Researcher: The target is the DHHA1 domain-containing protein from Staphylococcus, possibly just one domain of it: MTDVEEEAAFLAEQVEHFNRERKDIVATITEEAMAMAETKVKKGDLFLLLAKENWHEGVLGIVASKIVETFALPTLILNIDREQNHAKGSARSIDQVSMFEILSAHQELTR

The starting minibinder is: QNENEIEIDPEVEEALFAIAKELKGADRKEVVKQFESALDDIKEVSPDIRKELEKIFKKVIKALQ

Predicted structure:
Amino acid sequence: MTDVEEEAAFLAEQVEHFNRERKDIVATITEEAMAMAETKVKKGDLFLLLAKENWHEGVLGIVASKIVETFALPTLILNIDREQNHAKGSARSIDQVSMFEILSAHQELTR
Amino acid sequence: QNENEIEIDPEVEEALFAIAKELKGADRKEVVKQFESALDDIKEVSPDIRKELEKIFKKVIKALQ
Repeated sequence: MTDVEEEAAFLAEQVEHFNRERKDIVATITEEAMAMAETKVKKGDLFLLLAKENWHEGVLGIVASKIVETFALPTLILNIDREQNHAKGSARSIDQVSMFEILSAHQELTR
Repeated sequence: QNENEIEIDPEVEEALFAIAKELKGADRKEVVKQFESALDDIKEVSPDIRKELEKIFKKVIKALQ
């Protein structure tokens, strides 16, 4: 095996390691966020604010998208960092047939 | 120096304005209700974050005027 082939194999393994680690982080956070979202949906919430400590901020946009795909509600996901005293997060809205149209249809049904 | 100050990312405030705009025309009272419901769960995670988010929610609601 040449030195070039060894470097290529090493780099490929590093990329695969990062991909697996990121997938695991996303899956873990998504499972937690899904459980929280289900509770809020059962309460009748039309806006999902999901906040927790120690969520990886780099993946919250992906998690928010998965929540919106599942529940069709606008979602804001926050990581709370007590050491830095801040909250950061990502939001995803539903499409252009937006929360406004959903609420308008609901109001007609309750007439 | 504010020892208990918690910083909320400005992108969070922008997101809340966007969500509120989608609700503004029909249901200002509904926006208030939805924000209050969301705040109830935050207090168990961080009372300080809840307090700062409440300030932002009030700012967003005032701007819907």

Modeller: Every structure and change in binding here is a computed prediction, not a laboratory measurement.

Researcher: What happens in the first trial, with Ile6→Tyr + Glu22→Gln in the binder?

Modeller: The modelled interface is essentially unchanged, so the starting design remains the template. Tyr6 keeps the contact with target Asn85 and adds His86. Gln22 leaves target Met99 for Ile94, hydrogen bonding to its backbone. These new contacts bring no net gain.

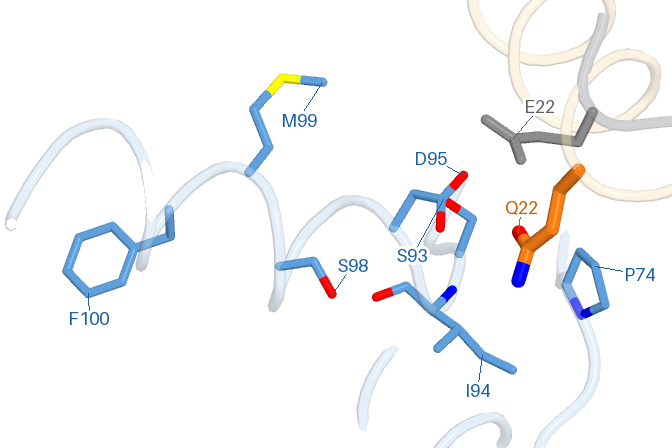
Glu22→Gln near target Ser93, Ile94 and Met99, with the old side chain gray, the new one orange and target residues blue. In every panel, a dashed line is a polar contact in that particular model; the discussion ignores those that don't recur across predictions.

Researcher: And Leu23→Asp + Asp27→Val + Ser37→Glu + Val45→Ala?

Modeller: This ranks far lower and is dropped. The model cannot place it reliably, so its contacts are unknown. In the template, Ser37 hydrogen bonds to target Asp45, which might repel a glutamate, and Val45 rests on target Ile80, which alanine might not reach. Both explanations are guesses.

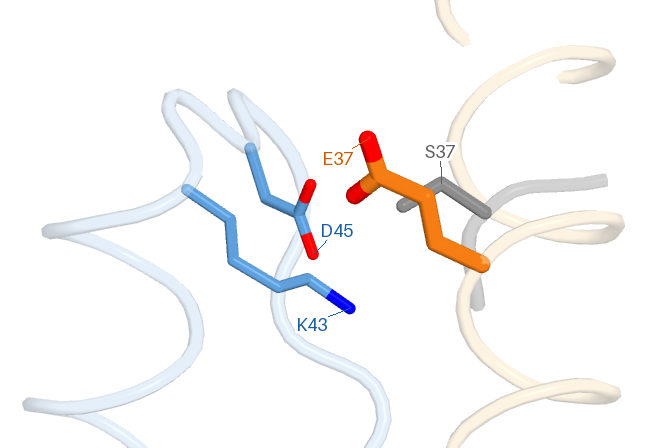
Ser37→Glu near target Lys43 and Asp45, with the variant laid onto the earlier design's pose.

Researcher: What about Glu7→Arg + Ala26→Val?

Modeller: Predicted affinity rises, and this becomes the template. Arg7 keeps glutamate's backbone hydrogen bonds to target Asn85 and Ala87 and its contact with His86. Val26 reaches target Leu46, where alanine had no stable contact. That hydrophobic addition may help, but so may the charge reversal.

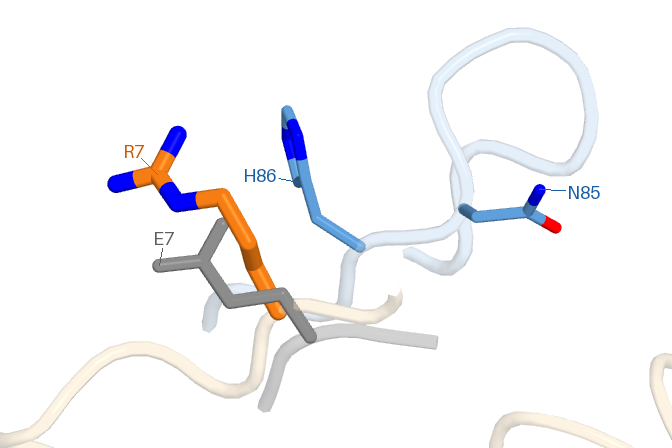
Glu7→Arg beside target Asn85 and His86.

Researcher: How does Gln34→Trp + Phe35→Tyr fare in the second helix?

Modeller: The modelled interface deteriorates, so neither is kept. Trp34 gains a hydrogen bond to target Asp45 but loses glutamine's bond to the Leu46 backbone and its contact with Phe47. Tyr35 also loses target Phe47, whose hydrophobic ring may suit plain phenylalanine better than one bearing a hydroxyl.

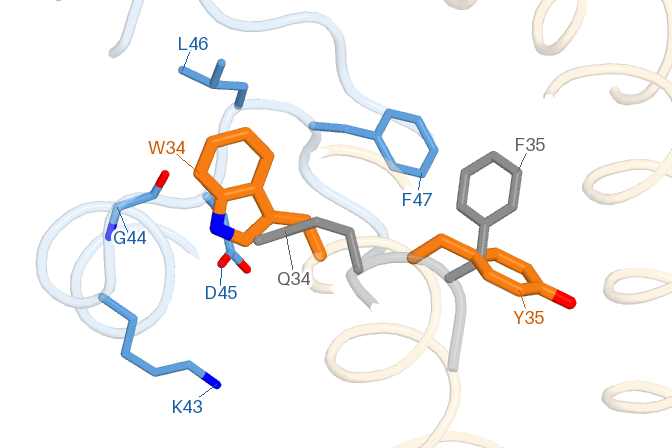
Gln34→Trp + Phe35→Tyr beside target Asp45, Leu46 and Phe47.

Researcher: What does Glu5→Asn + Val45→Ile do?

Modeller: It ranks higher and takes over as the template. Ile45 retains valine's contacts with target Ile80 and Arg82, including a backbone hydrogen bond to Arg82, and extends to Ala51 and Lys52. Position 5 only grazes target Gln84 and Asn85 either way. Fuller packing by isoleucine is the likelier cause, though the replacements are not separated.

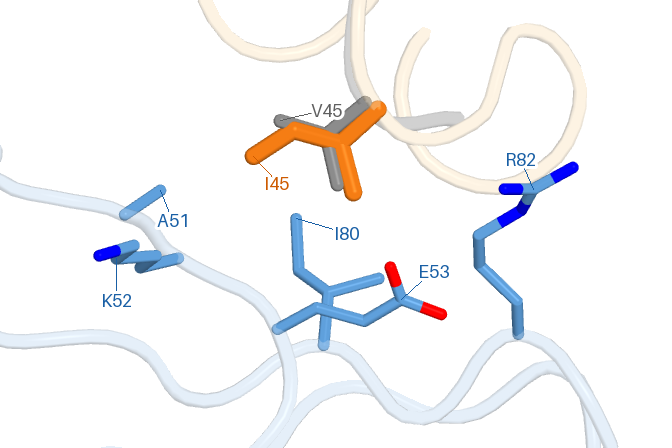
Val45→Ile among target Ala51, Lys52, Ile80 and Arg82.

Researcher: And Arg7→His + Ile49→Gln?

Modeller: Predicted affinity falls sharply, and the template stays. His7 preserves arginine's contacts. Gln49, in the third helix, hydrogen bonds to the backbone of target His86 but gives up isoleucine's packing against Ile80 and Ala87. A polar amide probably covers that hydrophobic surface poorly.

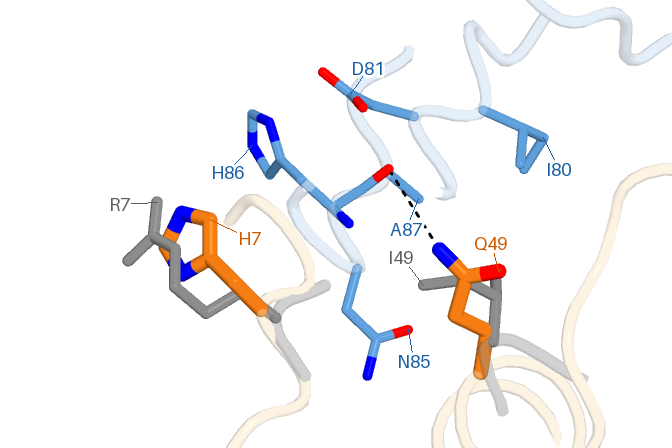
Ile49→Gln + Arg7→His near target Ile80, Asn85, His86 and Ala87.

Researcher: How about Ile45→Phe + Ser46→Thr?

Modeller: The pair is predicted to be harmful and is discarded. Phe45 reaches target Leu78 but loses Lys52 and Arg82, backbone bond included. Thr46 touches target Arg82 and hydrogen bonds to Asn85, both of which serine only brushed. Binder Ile42 also leaves target Ile80, so the ring may be too bulky for this cluster.

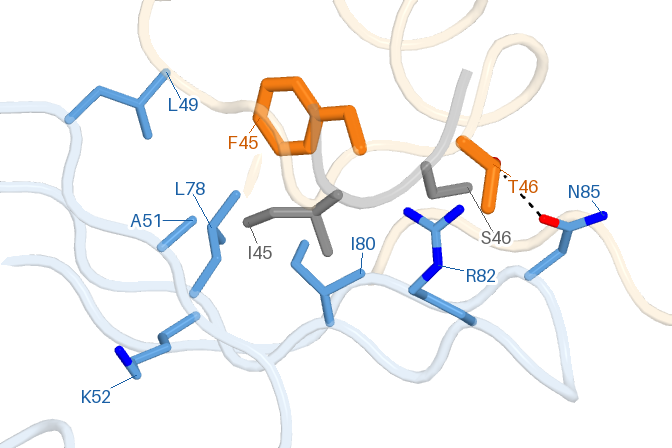
Ile45→Phe + Ser46→Thr near target Ala51, Leu78, Ile80, Arg82 and Asn85.

Researcher: What comes of Ile8→Pro + Ala15→Phe?

Modeller: It ranks lower and is set aside. Alanine hardly met the target, whereas Phe15 contacts target Phe47, Pro74, Thr75, Leu76 and Ala91. Position 8 still just skims target Ala87, but binder Arg7 loses its backbone bond there. Either proline's rigidity or the new ring's bulk could be disturbing the binder's N-terminal loop.

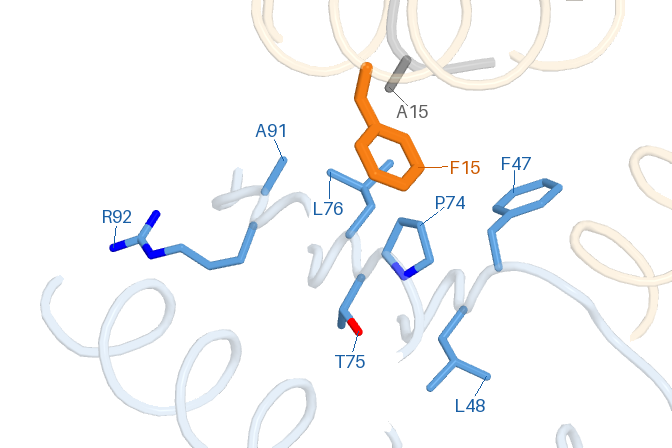
Ala15→Phe near target Phe47, Pro74, Leu76 and Ala91.

Researcher: And Glu11→Ala + Glu22→Lys?

Modeller: They are predicted to be harmless but no better, so the template stands. Ala11 loses a faint contact with target Gly89. Lys22 lies against target Pro74 and Ser93, giving up glutamate's hydrogen bonds to Ser93 and Ile94 but removing a like charge near Asp95. Those effects may cancel, or this position may matter little.

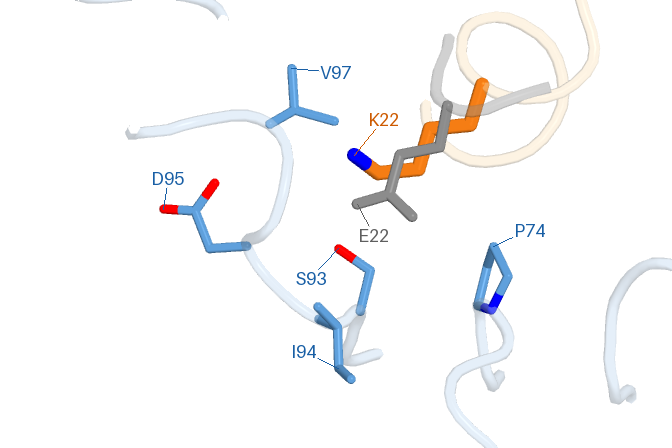
Glu22→Lys near target Pro74, Ser93, Ile94 and Asp95.

Researcher: What about Ile6→Asn + Val12→Trp?

Modeller: By the model, this is much less likely to bind, and it is rejected. Asn6 loses target Asn85. Trp12 keeps target Leu78 and trades Lys88 for Leu76, Gly89, Ser90 and Ala91. Meanwhile, backbone bonds from binder Arg7 to target Asn85 and from binder Asp9 to target Ala87 disappear. I infer that a broader side-chain footprint cannot make up for a loosened loop.

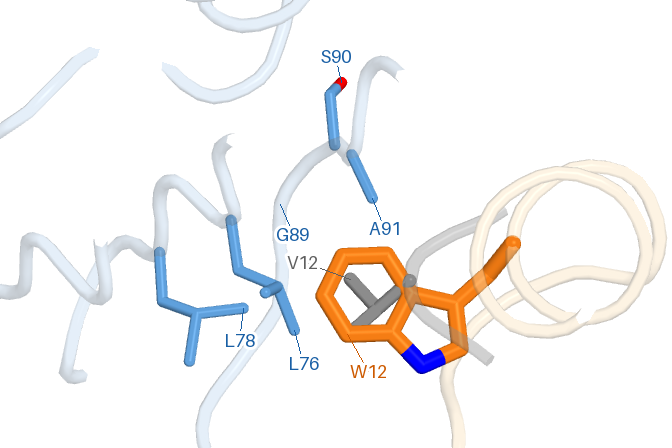
Val12→Trp near target Leu76, Leu78 and Ala91, with the old binder laid onto the new pose.

Researcher: How does Arg7→Trp + Ile49→Leu compare?

Modeller: It ranks about level with the template, which stays. Trp7 keeps the backbone bonds and adds target Lys88. Leu49 loses target Asn85, His86 and Ala87 but, unlike glutamine, holds Ile80. That suggests hydrophobic cover of Ile80 is what counts most there.

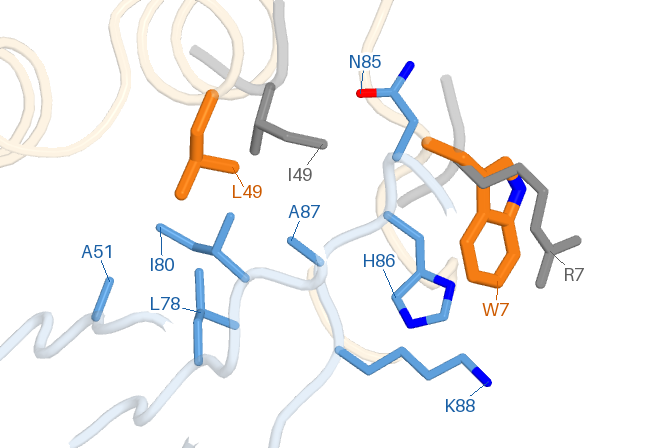
Arg7→Trp + Ile49→Leu near target Ile80, His86, Ala87 and Lys88.

Researcher: And Arg7→Phe + Glu11→Asn + Phe35→Ile + Asp41→Phe?

Modeller: Predicted affinity falls, and none is retained. Phe7 keeps the backbone bonds and adds target Lys88, Asn11 makes no lasting contact, and Ile35 still meets target Phe47. Phe41 swaps a salt bridge with target Lys40 for contact with Ala51. Losing that charge pair is a plausible cost, though any of these replacements could contribute.

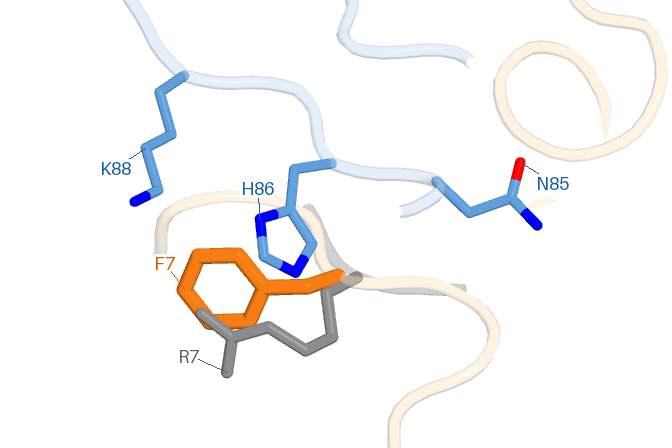
Arg7→Phe beside target Asn85, His86 and Lys88.

Researcher: What does Arg7→Trp + Ile8→Phe give?

Modeller: The modelled interface deteriorates, leaving the template in place. Trp7 again preserves the backbone bonds. Phe8 presses on target Ala87, which isoleucine only grazed, while binder Ile49 loses that residue. Since Trp7 was tolerated alongside Leu49, I suspect Phe8 crowds the site.

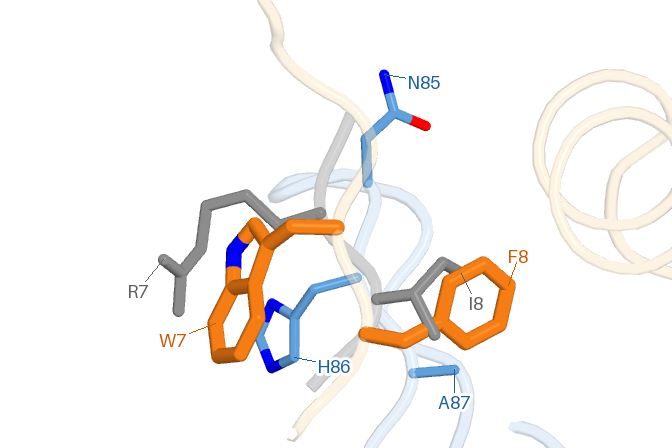
Arg7→Trp + Ile8→Phe beside target Asn85, His86 and Ala87.

Researcher: How about Arg7→Lys + Glu11→Ala + Gln34→Ala + Asp41→Glu?

Modeller: This ranks lower and is not adopted. Lys7 keeps arginine's contacts, Glu41 keeps the salt bridge to target Lys40, and Ala11 was tolerated earlier. Ala34 still touches target Phe47 but loses glutamine's hydrogen bonds to the Gly44 and Leu46 backbone. As with tryptophan, removing an amide suited to that target loop is the likely problem.

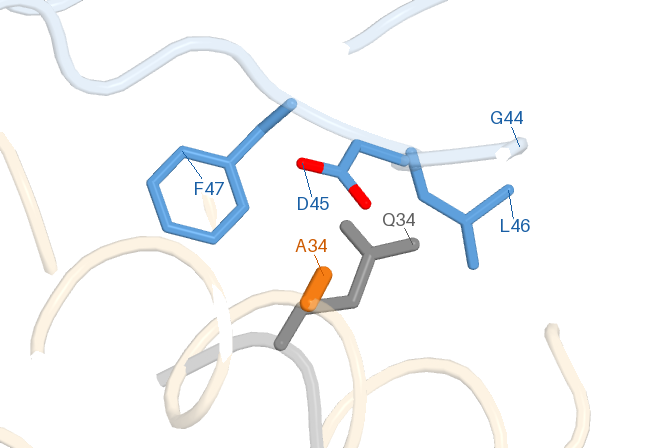
Gln34→Ala beside target Gly44, Asp45, Leu46 and Phe47.

Researcher: And Val26→Arg + Asp41→Glu + Ile45→Leu + Ile49→Leu?

Modeller: Predicted affinity holds steady, and so does the template. Arg26 still lies against target Leu46, and the longer Glu41 pairs with target Lys43 as well as Lys40. Both leucines keep target Ile80 while shedding some surrounding contacts, and Leu45 retains the backbone bond to Arg82. Better charge pairing may offset thinner packing.

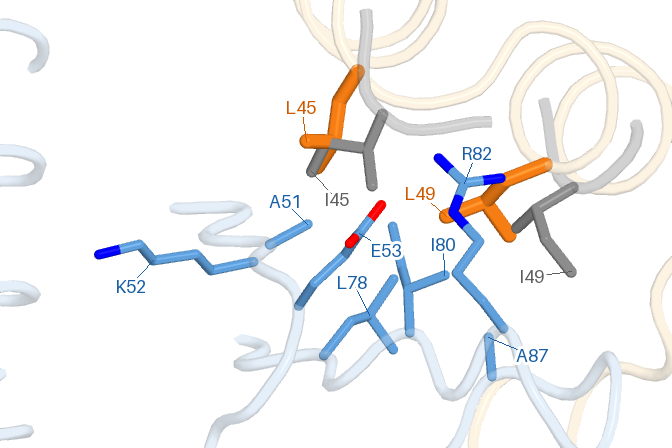
Ile45→Leu + Ile49→Leu near target Ala51, Ile80, Arg82 and Ala87.

Researcher: What happens with Glu22→His + Ile42→Gln?

Modeller: They are predicted to be harmful and are left behind. His22 exchanges the bonds to target Ser93 and Ile94 for contact with Pro74, much as lysine did without penalty. Gln42 hydrogen bonds to the backbone of target Leu49 and Ala51 but loses Ile80. A polar group in this hydrophobic patch seems the likelier culprit.

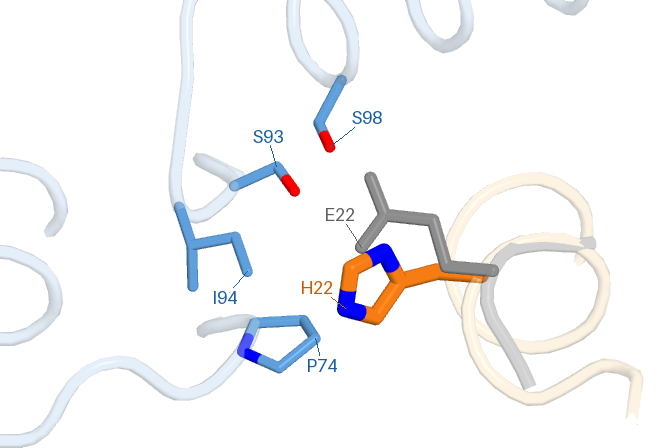
Glu22→His near target Pro74, Ser93 and Ile94, with the old binder laid onto the new pose.

Researcher: And Ala15→Tyr + Leu23→Tyr?

Modeller: The design is less likely to bind, by the model, so the template stays. Tyr15 gains target Ser90 and packs more fully on Ala91. Tyr23 abandons target Leu46 and Phe47 for Met99, and binder Val26 moves from target Leu46 to Leu103. The rings appear to shift the first helix away from its hydrophobic seat.

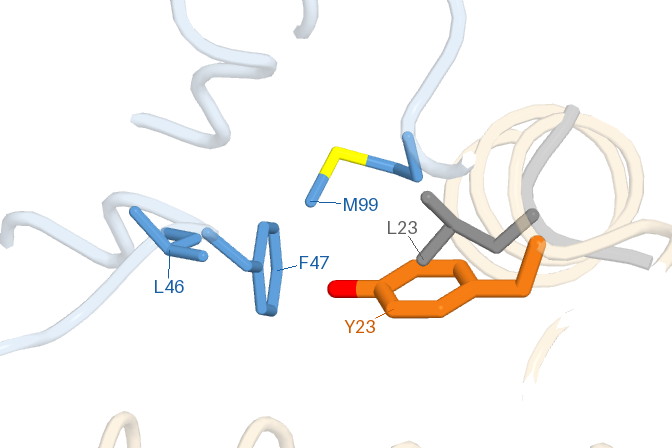
Leu23→Tyr with target Leu46, Phe47 and Met99, the old binder laid onto the new pose.

Researcher: What about Ala38→Asp + Asp41→Glu + Glu44→Ala + Val60→Ile?

Modeller: The modelled interface improves, making this the template. Asp38 keeps alanine's contact with target Leu49 and adds a salt bridge to Lys40, despite the like charge of nearby Asp45. Glu41 bridges to target Lys40 and Lys43, and binder Ser37 now hydrogen bonds to that Lys43. Positions 44 and 60 have no persistent target contact before or after. Matching the lysines probably helps, but no replacement is isolated, and Glu41 brought no net gain in other combinations.

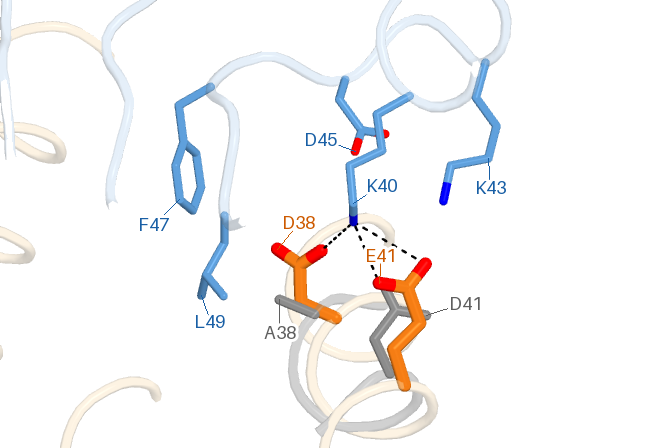
Ala38→Asp + Asp41→Glu near target Lys40, Lys43, Asp45 and Leu49.

Researcher: Which design is best overall?

Modeller: That last one, which ranks far higher than the start and has a confidently predicted interface. It carries Glu5→Asn + Glu7→Arg + Ala26→Val + Ala38→Asp + Asp41→Glu + Glu44→Ala + Val45→Ile + Val60→Ile.

Its sequence is: QNENNIRIDPEVEEALFAIAKELKGVDRKEVVKQFESDLDEIKAISPDIRKELEKIFKKIIKALQ

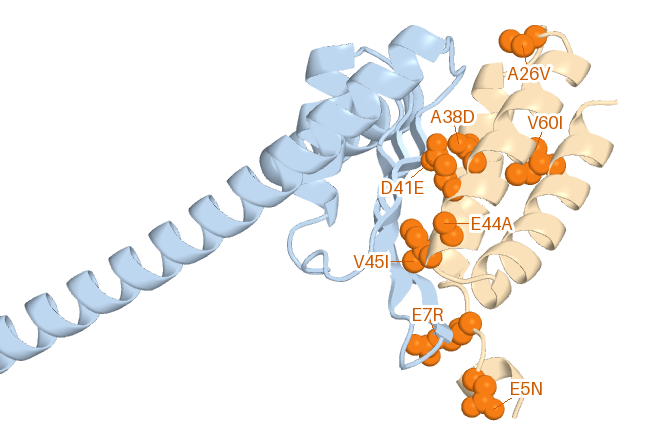
The whole final complex, with the target pale blue, the binder pale orange and side chains that differ from the start as orange spheres.

Researcher: So what does this target want from a binder?

Modeller: The predictions favor well-fitted hydrophobic side chains with polar anchors around them, though every trial combines replacements, so single preferences are inferred. Binder Ile42, Ile45 and Ile49 cover target Ile80 and its surroundings, with leucine tolerated at 45 and 49. Binder Val12 sits on target Leu78, while binder Leu16, Ile19, Leu23, Val26 and Phe35 cover the patch around target Leu46, Phe47 and Leu76.

The favored anchors are backbone bonds from binder positions 7 and 9 to target Asn85 and Ala87, binder Gln34 against the target's Leu46 loop, and acids at binder positions 38 and 41 facing target Lys40 and Lys43. Binder positions 7 and 22 appear to accept varied side chains.

The predictions argue against polar replacements at binder positions 42 and 49, large rings at 8, 12, 15, 23 and 45, and giving up Gln34 or the acid at 41. Above all, avoid added bulk that gains new contacts at the expense of the backbone bonds and packing already in place.